# Editing a nanobody against a PepSY domain-containing protein

The target was a PepSY domain-containing protein from Eubacteriales, and the sequence used may represent a single domain of it.

Target sequence: MEKFFKAIEEKIRKSGYPGEVSGEEIYTEISDEAEDKEEGSYLFMKKQTDDIMFEYRVDILEDNINLATLTIYTAERKYFIDFDAE

The binder was a nanobody (VHH) of 120 residues.

Starting sequence: QVQLQESGGGLVQPGGSLRLSCAASGFTIRDYDMYWVRQAPEKGLEWVSTIEKGEGTTYYKDSVKGRFTVSRDNAKNTLYLQMNSLKPEDAAQYYCATKMFDYNNIHKYRGQGTQVTVSS

Predicted complex (target, then binder):
């Protein structure tokens, strides 16, 4: 298991979001969404359940895909994770 | 520094064979999924084959199954693509590639490619 998947999961956990997340699935989703996109900054929305939506802000470059933020929308509140921040 | 360098391309007749090599440096290929992709003129990149990290499960695009074999030599840190029964539609620039995760980034690496030409 890649330690980087765990680091992403830990950052999300520290935001207070109580649900389980898979770092591997997040990277896979972002990589797939970015495959046919030109360079730029994008928002990708991915439904997790009927009540939970993930919004990814992703910066796409020729040789790099940067996951900048994740906003998790739930019925009760939203959680914001800035992966570029400490 | 991660580098990938393809070689082994050339001109072959239909039905012929070529073996492509991809010399990797700066990382251990056994630890990463490795890909072969190709690009014909005026076309986008097309996935050809994958060999998974670790045990090395292999996958192929349907049109190359049974003709192409991806493999690696971990001691030489080199990826191979054995191409048999080549067809004109296989002519393309072939690249080896990998993706590396680094916290919140996905780094994409590929080499300069090697040209495969299939003459009629």
């Amino acid at each position: 298991m890649e330690k980087f998947f765990k680091a992403i999961e830990e950052k999300i956990r520290k935001s207070g979001y109580p649900g389980e997340v898979s770092g591997e699935e997040i990277y896979t989703e972002i990589s797939d969404e970015a495959e046919d996109k030109e360079e730029g900054s994008y928002l990708f929305m991915k439904k997790q359940t009927d009540d939970i939506m993930f919004e990814y802000r992703v910066d796409i470059l020729e040789d790099n895909i940067n996951l900048a933020t994740l906003t998790i929308y739930t019925a009760e509140r939203k959680y914001f994770i800035d992966f570029d921040a400490e | 520094q991660v580098q990938l360098q393809e070689s082994g391309g050339g001109l072959v007749q239909p039905g012929g064979s070529l073996r492509l090599s991809c010399a990797a440096s700066g990382f251990t290929i056994r630890d990463y999924d490795m890909y072969w992709v190709r690009q014909a003129p005026e076309k986008g990149l097309e996935w050809v084959s994958t060999i998974e990290k670790g045990e090395g499960t292999t996958y192929y695009k349907d049109s190359v199954k049974g003709r192409f074999t991806v493999s690696r030599d971990n001691a030489k840190n080199t990826l191979y693509l054995q191409m048999n029964s080549l067809k004109p539609e296989d002519a393309a620039q072939y690249y080896c590639a990998t993706k590396m995760f680094d916290y919140n980034n996905i780094h994409k690496y590929r080499g300069q490619g090697t040209q495969v030409t299939v003459s009629s």

The site on the target combined helices with a stretch of strand and loop. The helices offered hydrophobic residues, including Phe4, Phe5, Ile8 and Tyr27, along with a polar, acidic patch at Ser31, Asp32 and Glu35. The stretch from Ile60 to Leu67 offered backbone groups for hydrogen bonding. The starting nanobody met this site through its third complementarity-determining region (CDR3).

Residues are numbered sequentially along each chain, without an antibody numbering scheme. All structures and outcomes described here were computed, and none was measured. Each mutant was made from the best design so far, called the parent, and compared with it.

## Mutant 1: K99S

Lys99, in the binder's CDR3, formed a hydrogen bond with target Ser31. In the prediction, replacing it with serine appeared to impair binding severely, and the parent was kept. The mutant could not be placed reliably on the target. Serine probably lacked both the reach of lysine and a positive charge to complement the acidic residues near target Ser31.

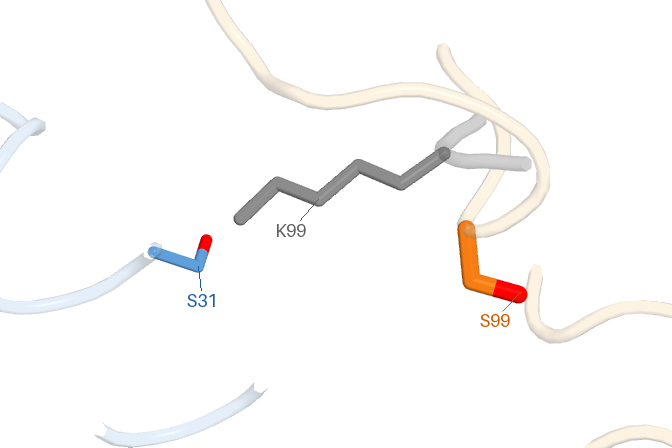
K99S laid onto the parent's pose, with the old side chain in gray, the new one in orange and target Ser31 in blue. Only one of the repeated predictions is pictured each time, with dashes for its possible hydrogen bonds; some don't hold up in repeat predictions, and the text doesn't count them.

## Mutant 2: H107R

Binder His107, in CDR3, was hydrogen-bonded to target Asn64. With arginine in its place, predicted binding was about equivalent to that of the parent, which was retained. Arg107 only grazed target Asp63 and Asn64, suggesting that the histidine's hydrogen bond had contributed little.

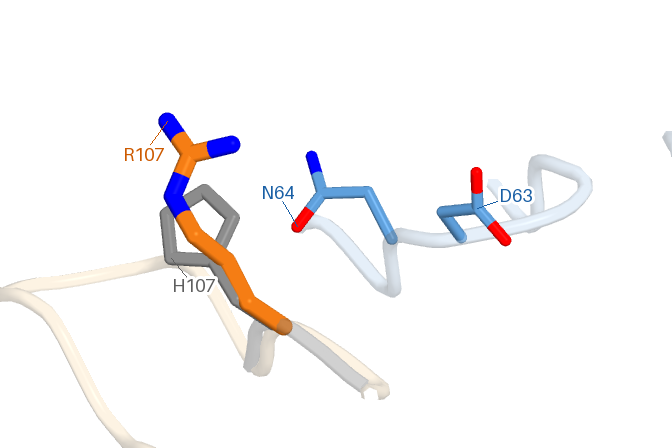
H107R beside target Asp63 and Asn64.

## Mutant 3: E52K

Binder Glu52, in CDR2, had no persistent contact with the target. Its change to lysine was worth a look because it improved predicted binding, and this mutant became the parent.

Lys52 made no lasting contact either, so direct interactions did not explain the gain. The target is acidic overall, and exchanging a negative charge for a positive one may have helped at longer range.

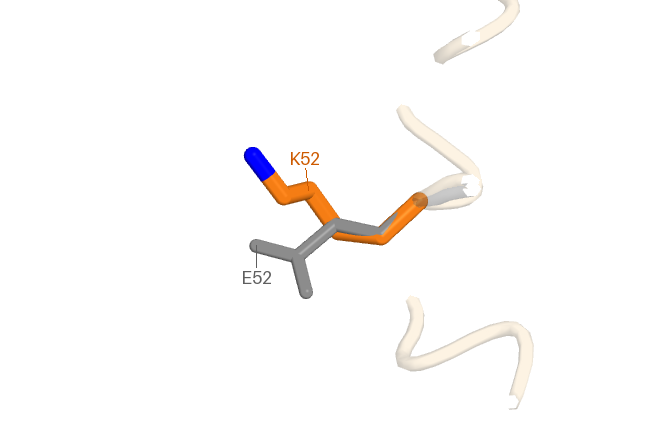
E52K with the earlier binder laid onto the mutant's pose and no target residue close enough to be drawn.

## Mutant 4: Y103F

Binder Tyr103, in CDR3, lay against target Ala7, Ile8 and Phe83, while its backbone hydrogen-bonded to target Tyr27. The computed comparison put Y103F about level with the parent, and the edit was not adopted. Phe103 preserved all of these contacts, which implied that the tyrosine hydroxyl was dispensable.

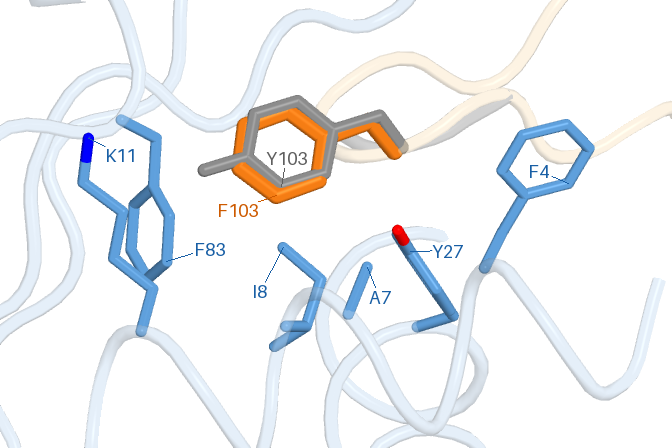
Y103F among target Phe4, Ala7, Ile8, Lys11, Tyr27 and Phe83.

## Mutant 5: D102V

Binder Asp102, in CDR3, only brushed target Phe4 and Tyr27. Changing it to valine appeared to have little effect on modelled binding, so the parent stood.

Val102 rested against target Phe4, and binder Phe101 gained contact with target Ile8, but the backbone of binder Tyr103 lost its hydrogen bond to target Tyr27. The added hydrophobic contact and the lost bond may have offset each other.

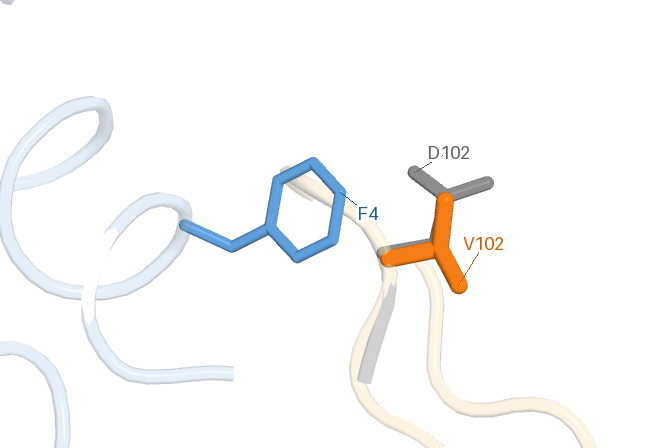
D102V beside target Phe4.

## Mutant 6: F101Y

Binder Phe101, in CDR3, packed against target Met1, Phe5 and Tyr27. Against the parent, the tyrosine mutant was predicted to bind about equally well, and it was not carried forward. Tyr101 still met target Phe5 and Tyr27, though no longer Met1. The shared aromatic ring probably supplied the packing that mattered.

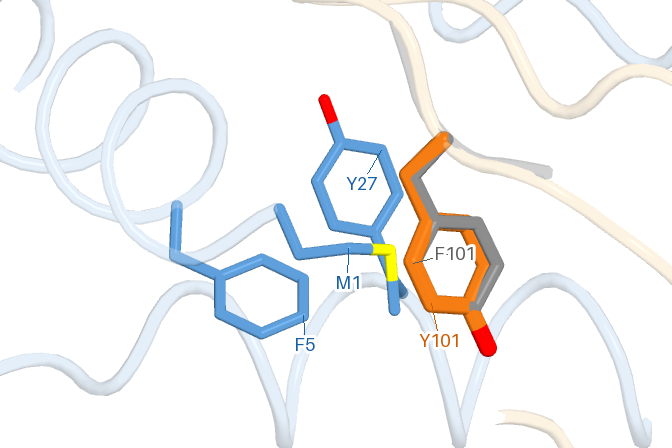
F101Y with target Met1, Phe5 and Tyr27.

## Mutant 7: N104Y

The side chain of binder Asn104, in CDR3, touched target Leu67 and Phe83 and hydrogen-bonded to target Asp84 and the Leu67 backbone. Its own backbone bonded to target Tyr27, Asn66 and the Leu67 backbone. N104Y deserved attention because it greatly improved predicted binding, making E52K/N104Y the parent.

Tyr104 packed against target Ala7, Ile8, Lys11 and Phe83. It kept the backbone bonds to target Tyr27 and Leu67 but gave up the other hydrogen bonds. Its neighbors also adjusted. Binder Tyr103 relinquished target Ile8, Phe83 and the bond to Tyr27, while the backbone of binder Asp102 now bonded to that tyrosine. Binder Phe101 gained contact with target Phe4, and binder Lys99 added a bond to the backbone of target Ser31.

The likely explanation was that an aromatic ring covered this largely hydrophobic patch better than a small amide did, outweighing the lost polar contacts.

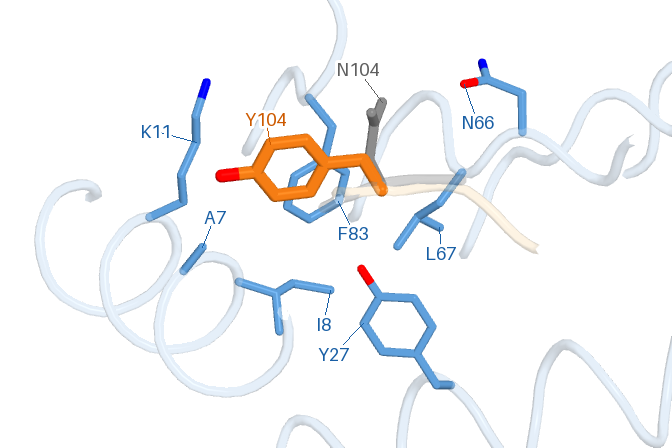
N104Y among target Ala7, Ile8, Lys11, Tyr27, Asn66, Leu67 and Phe83.

## Mutant 8: K99H

Binder Lys99 now hydrogen-bonded to both the side chain and the backbone of target Ser31. Histidine at this position appeared to weaken modelled binding sharply, and the edit was dropped.

His99 kept a bond to target Ser31, though not to its backbone, and pressed against Ser31 and Glu35. Binder framework residue Trp47 gained contact with target Asp36, while binder Tyr104 lost target Lys11. A bond to the serine was evidently not enough. The shorter, mostly neutral histidine probably could not replace a flexible cation beside an acidic helix.

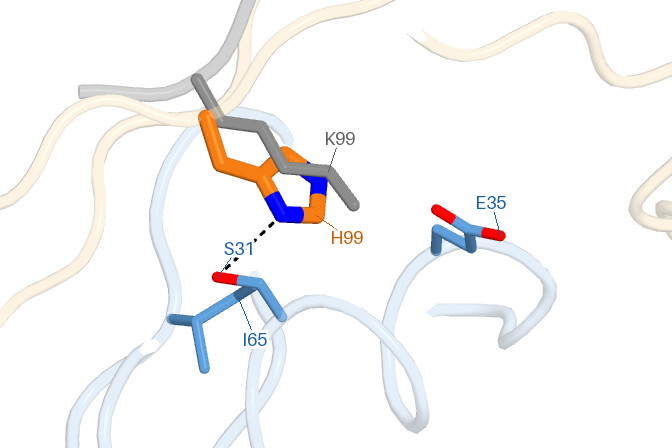
K99H with target Ser31, Glu35 and Ile65.

## Mutant 9: K99S

Binder Lys99, with its bonds to target Ser31, was again changed to serine, this time in the E52K/N104Y parent. The computed result was far worse than the parent's, and lysine stayed. No dependable binding arrangement emerged, suggesting that the edits gained elsewhere could not make up for lysine's length and charge.

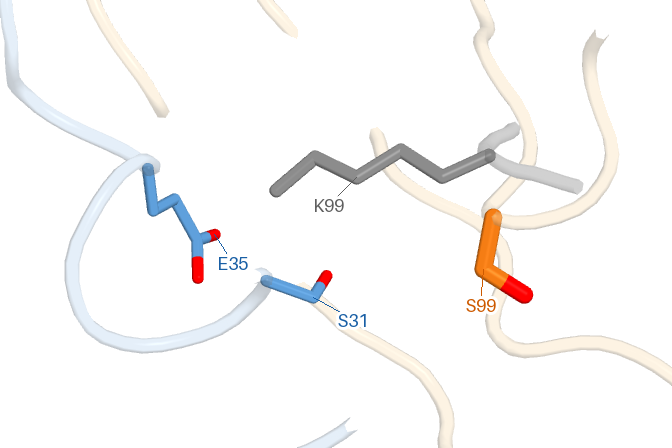
K99S laid onto the parent's pose, near target Ser31 and Glu35.

## Mutant 10: Y104W

Binder Tyr104 sat against target Ala7, Ile8, Lys11 and Phe83, with backbone bonds to target Tyr27 and Leu67. Relative to the parent, the tryptophan mutant was predicted to bind far more weakly and was set aside. Its position on the target was too uncertain to assign contacts. The bulkier indole may not have fitted while the loop held its backbone bonds.

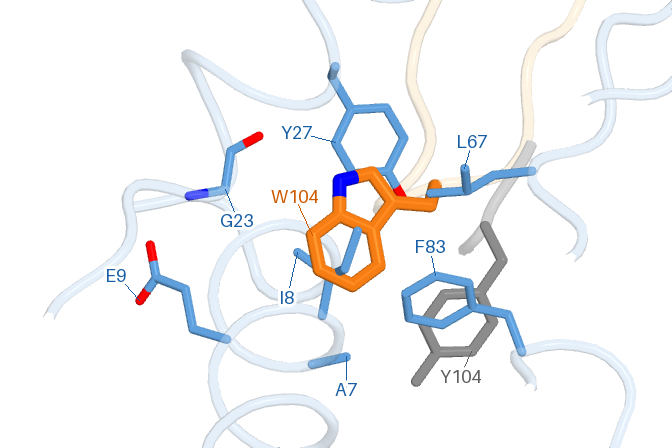
Y104W laid onto the parent's pose, among target Ala7, Ile8, Glu9, Gly23, Tyr27, Leu67 and Phe83.

## Mutant 11: K108Y

Binder Lys108, in CDR3, lay along target Asp63, Asn64 and Ile65. Its side chain bonded to the backbone of target Leu61, and its backbone paired with that of target Asp63. K108Y was notable for a large loss of predicted binding, which left the parent in place.

The mutant had no well-defined pose. A rigid, neutral ring was probably a poor substitute for a flexible amine that could reach the backbone of this acidic loop.

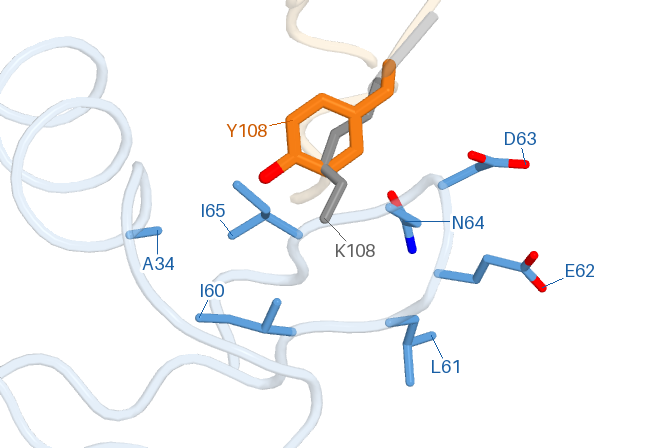
K108Y with target Ala34 and the stretch from Ile60 to Ile65.

## Mutant 12: Y104V

Binder Tyr104, which spanned target Ala7, Ile8, Lys11 and Phe83, was next changed to valine. The prediction placed this mutant far below the parent, and tyrosine was retained.

Val104 kept the backbone bonds and added one to target Asn66, but packed only against target Phe83. Binder Tyr103 gained target Ile8 while losing target Lys3 and Phe4. A new salt bridge from binder Lys99 to target Glu35 and a bond from binder Lys108 to the backbone of target Glu62 did not compensate. Hydrophobicity alone seemed insufficient: valine, like asparagine, was apparently too short to span the patch, whereas tryptophan may have been too large.

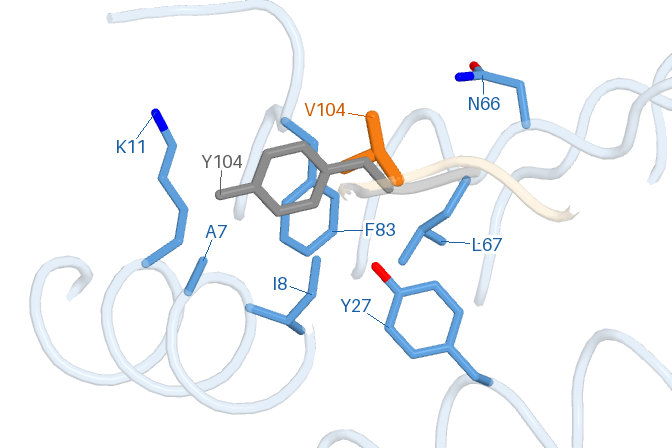
Y104V among target Ala7, Ile8, Lys11, Tyr27, Asn66, Leu67 and Phe83.

## Mutant 13: F101Q

In this parent, binder Phe101 contacted target Phe4, Phe5, Tyr27 and Ser31. Glutamine in its place appeared to impair predicted binding severely and was not kept. The complex could not be modelled with confidence, but a polar amide would be expected to suit this aromatic cluster poorly.

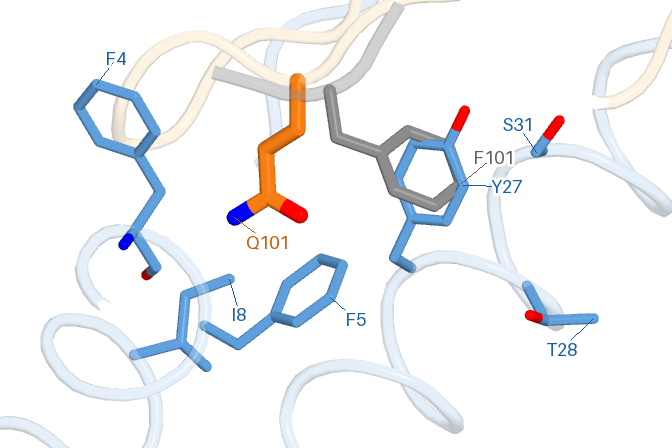
F101Q with target Phe4, Phe5, Ile8, Tyr27, Thr28 and Ser31.

## Mutant 14: F101M

F101M replaced the same binder ring, lying against target Phe4, Phe5, Tyr27 and Ser31, with a flexible hydrophobic chain. Compared with the parent, computed binding was far weaker, and phenylalanine remained.

Met101 still packed against target Phe4, Phe5 and Tyr27, and also reached Ile8. However, the backbones of binder Asp102 and Tyr104 lost their bonds to target Tyr27, and Tyr104 lost contact with target Lys11. Since tyrosine had been tolerated in an earlier parent, a rigid aromatic ring at position 101 probably helped to seat the rest of the loop.

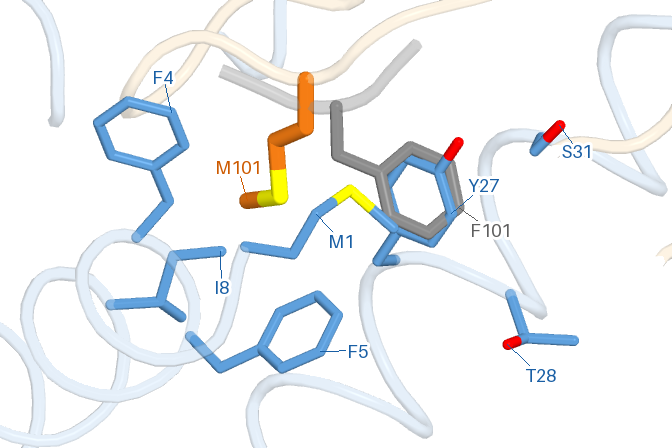
F101M with target Met1, Phe4, Phe5, Ile8, Tyr27, Thr28 and Ser31.

## Mutant 15: K99Y

K99Y exchanged binder Lys99, the hydrogen-bonding partner of target Ser31, for tyrosine. The edit was instructive because it greatly impaired predicted binding, and the parent was unchanged. No reliable pose was found. Tyrosine is long and can donate a hydrogen bond, so the result again pointed to lysine's charge or flexibility.

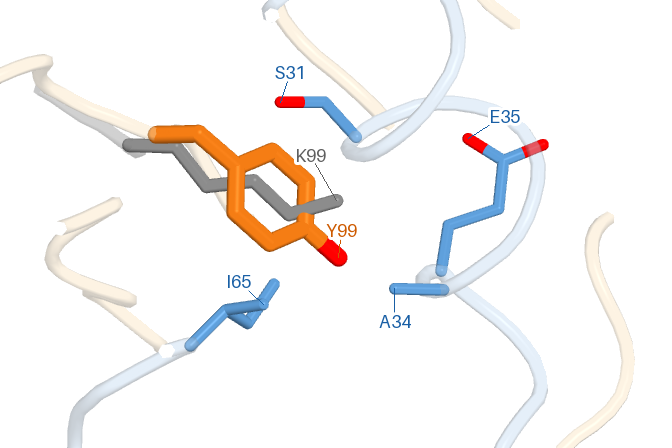
K99Y with target Ser31, Ala34, Glu35 and Ile65.

## Mutant 16: K108F

Binder Lys108, which bonded to the backbone at target Leu61 and Asp63 and lay along Asp63 to Ile65, was changed to phenylalanine. Modelled binding came out worse than the parent's, and the edit was not adopted.

Phe108 kept the backbone pairing and packing with target Asp63 but lost the contacts with Leu61, Asn64 and Ile65. As with tyrosine, losing the flexible, charged chain was the likely cost. The contacts did not reveal why phenylalanine was the less damaging ring.

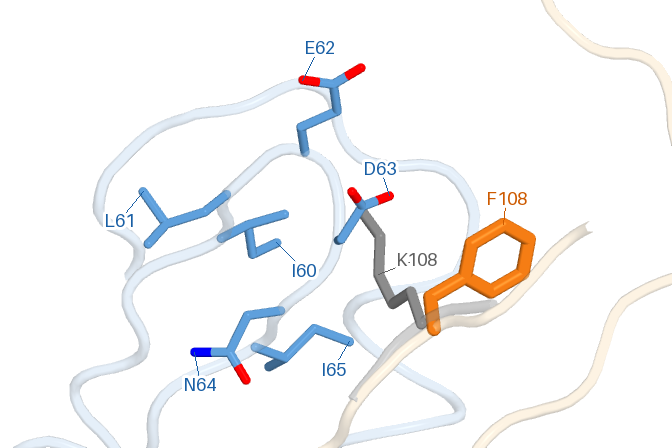
K108F beside the target stretch from Ile60 to Ile65.

## The final design

The best design was E52K/N104Y, which was predicted to bind far better than the starting nanobody. Its interface was modelled with moderate confidence.

Final sequence: QVQLQESGGGLVQPGGSLRLSCAASGFTIRDYDMYWVRQAPEKGLEWVSTIKKGEGTTYYKDSVKGRFTVSRDNAKNTLYLQMNSLKPEDAAQYYCATKMFDYYNIHKYRGQGTQVTVSS

CDR3 supplied most of the interface. Outside it, binder Tyr35 in CDR1 packed against target Glu35, binder Trp47 hydrogen-bonded to that same glutamate, and binder Lys53 in CDR2 formed a salt bridge with target Glu24.

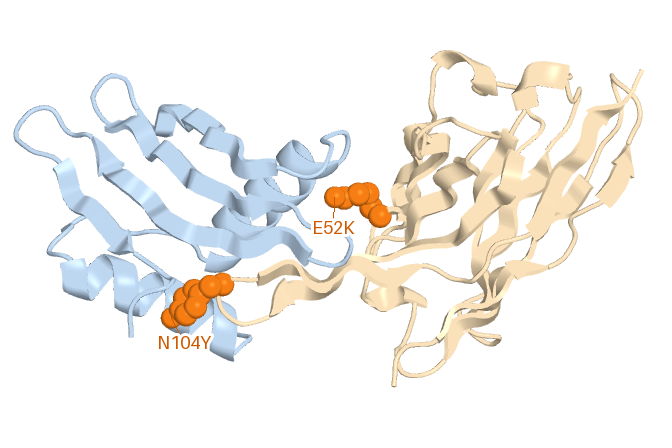
The whole complex, with the target in pale blue, the binder in pale orange and the E52K/N104Y side chains as orange spheres.

## What this target wants from a binder

The predictions favored a CDR3 that laid aromatic rings against the target's helices while pairing its backbone, at binder positions 104, 106 and 108, with target Leu67, Ile65 and Asp63. Tyrosine was the best residue tried at binder position 104, reaching from target Phe83 to Ala7, Ile8 and Lys11. Binder position 101 favored an aromatic ring against target Phe5 and Tyr27. Binder Ile106 also packed against target Tyr27, Ile30, Ser31 and Ile65, but was never varied.

Near the target's acidic regions, the predictions favored lysine at binder positions 99 and 108. They also preferred lysine to glutamate at binder position 52, despite its lack of steady contact. D102V, Y103F and H107R were tolerated without benefit, although each was tried only before N104Y.

The binder changes to avoid, as predicted, were valine, tryptophan or a return to asparagine at 104, glutamine or methionine at 101, serine, histidine or tyrosine at 99, and tyrosine or phenylalanine at 108.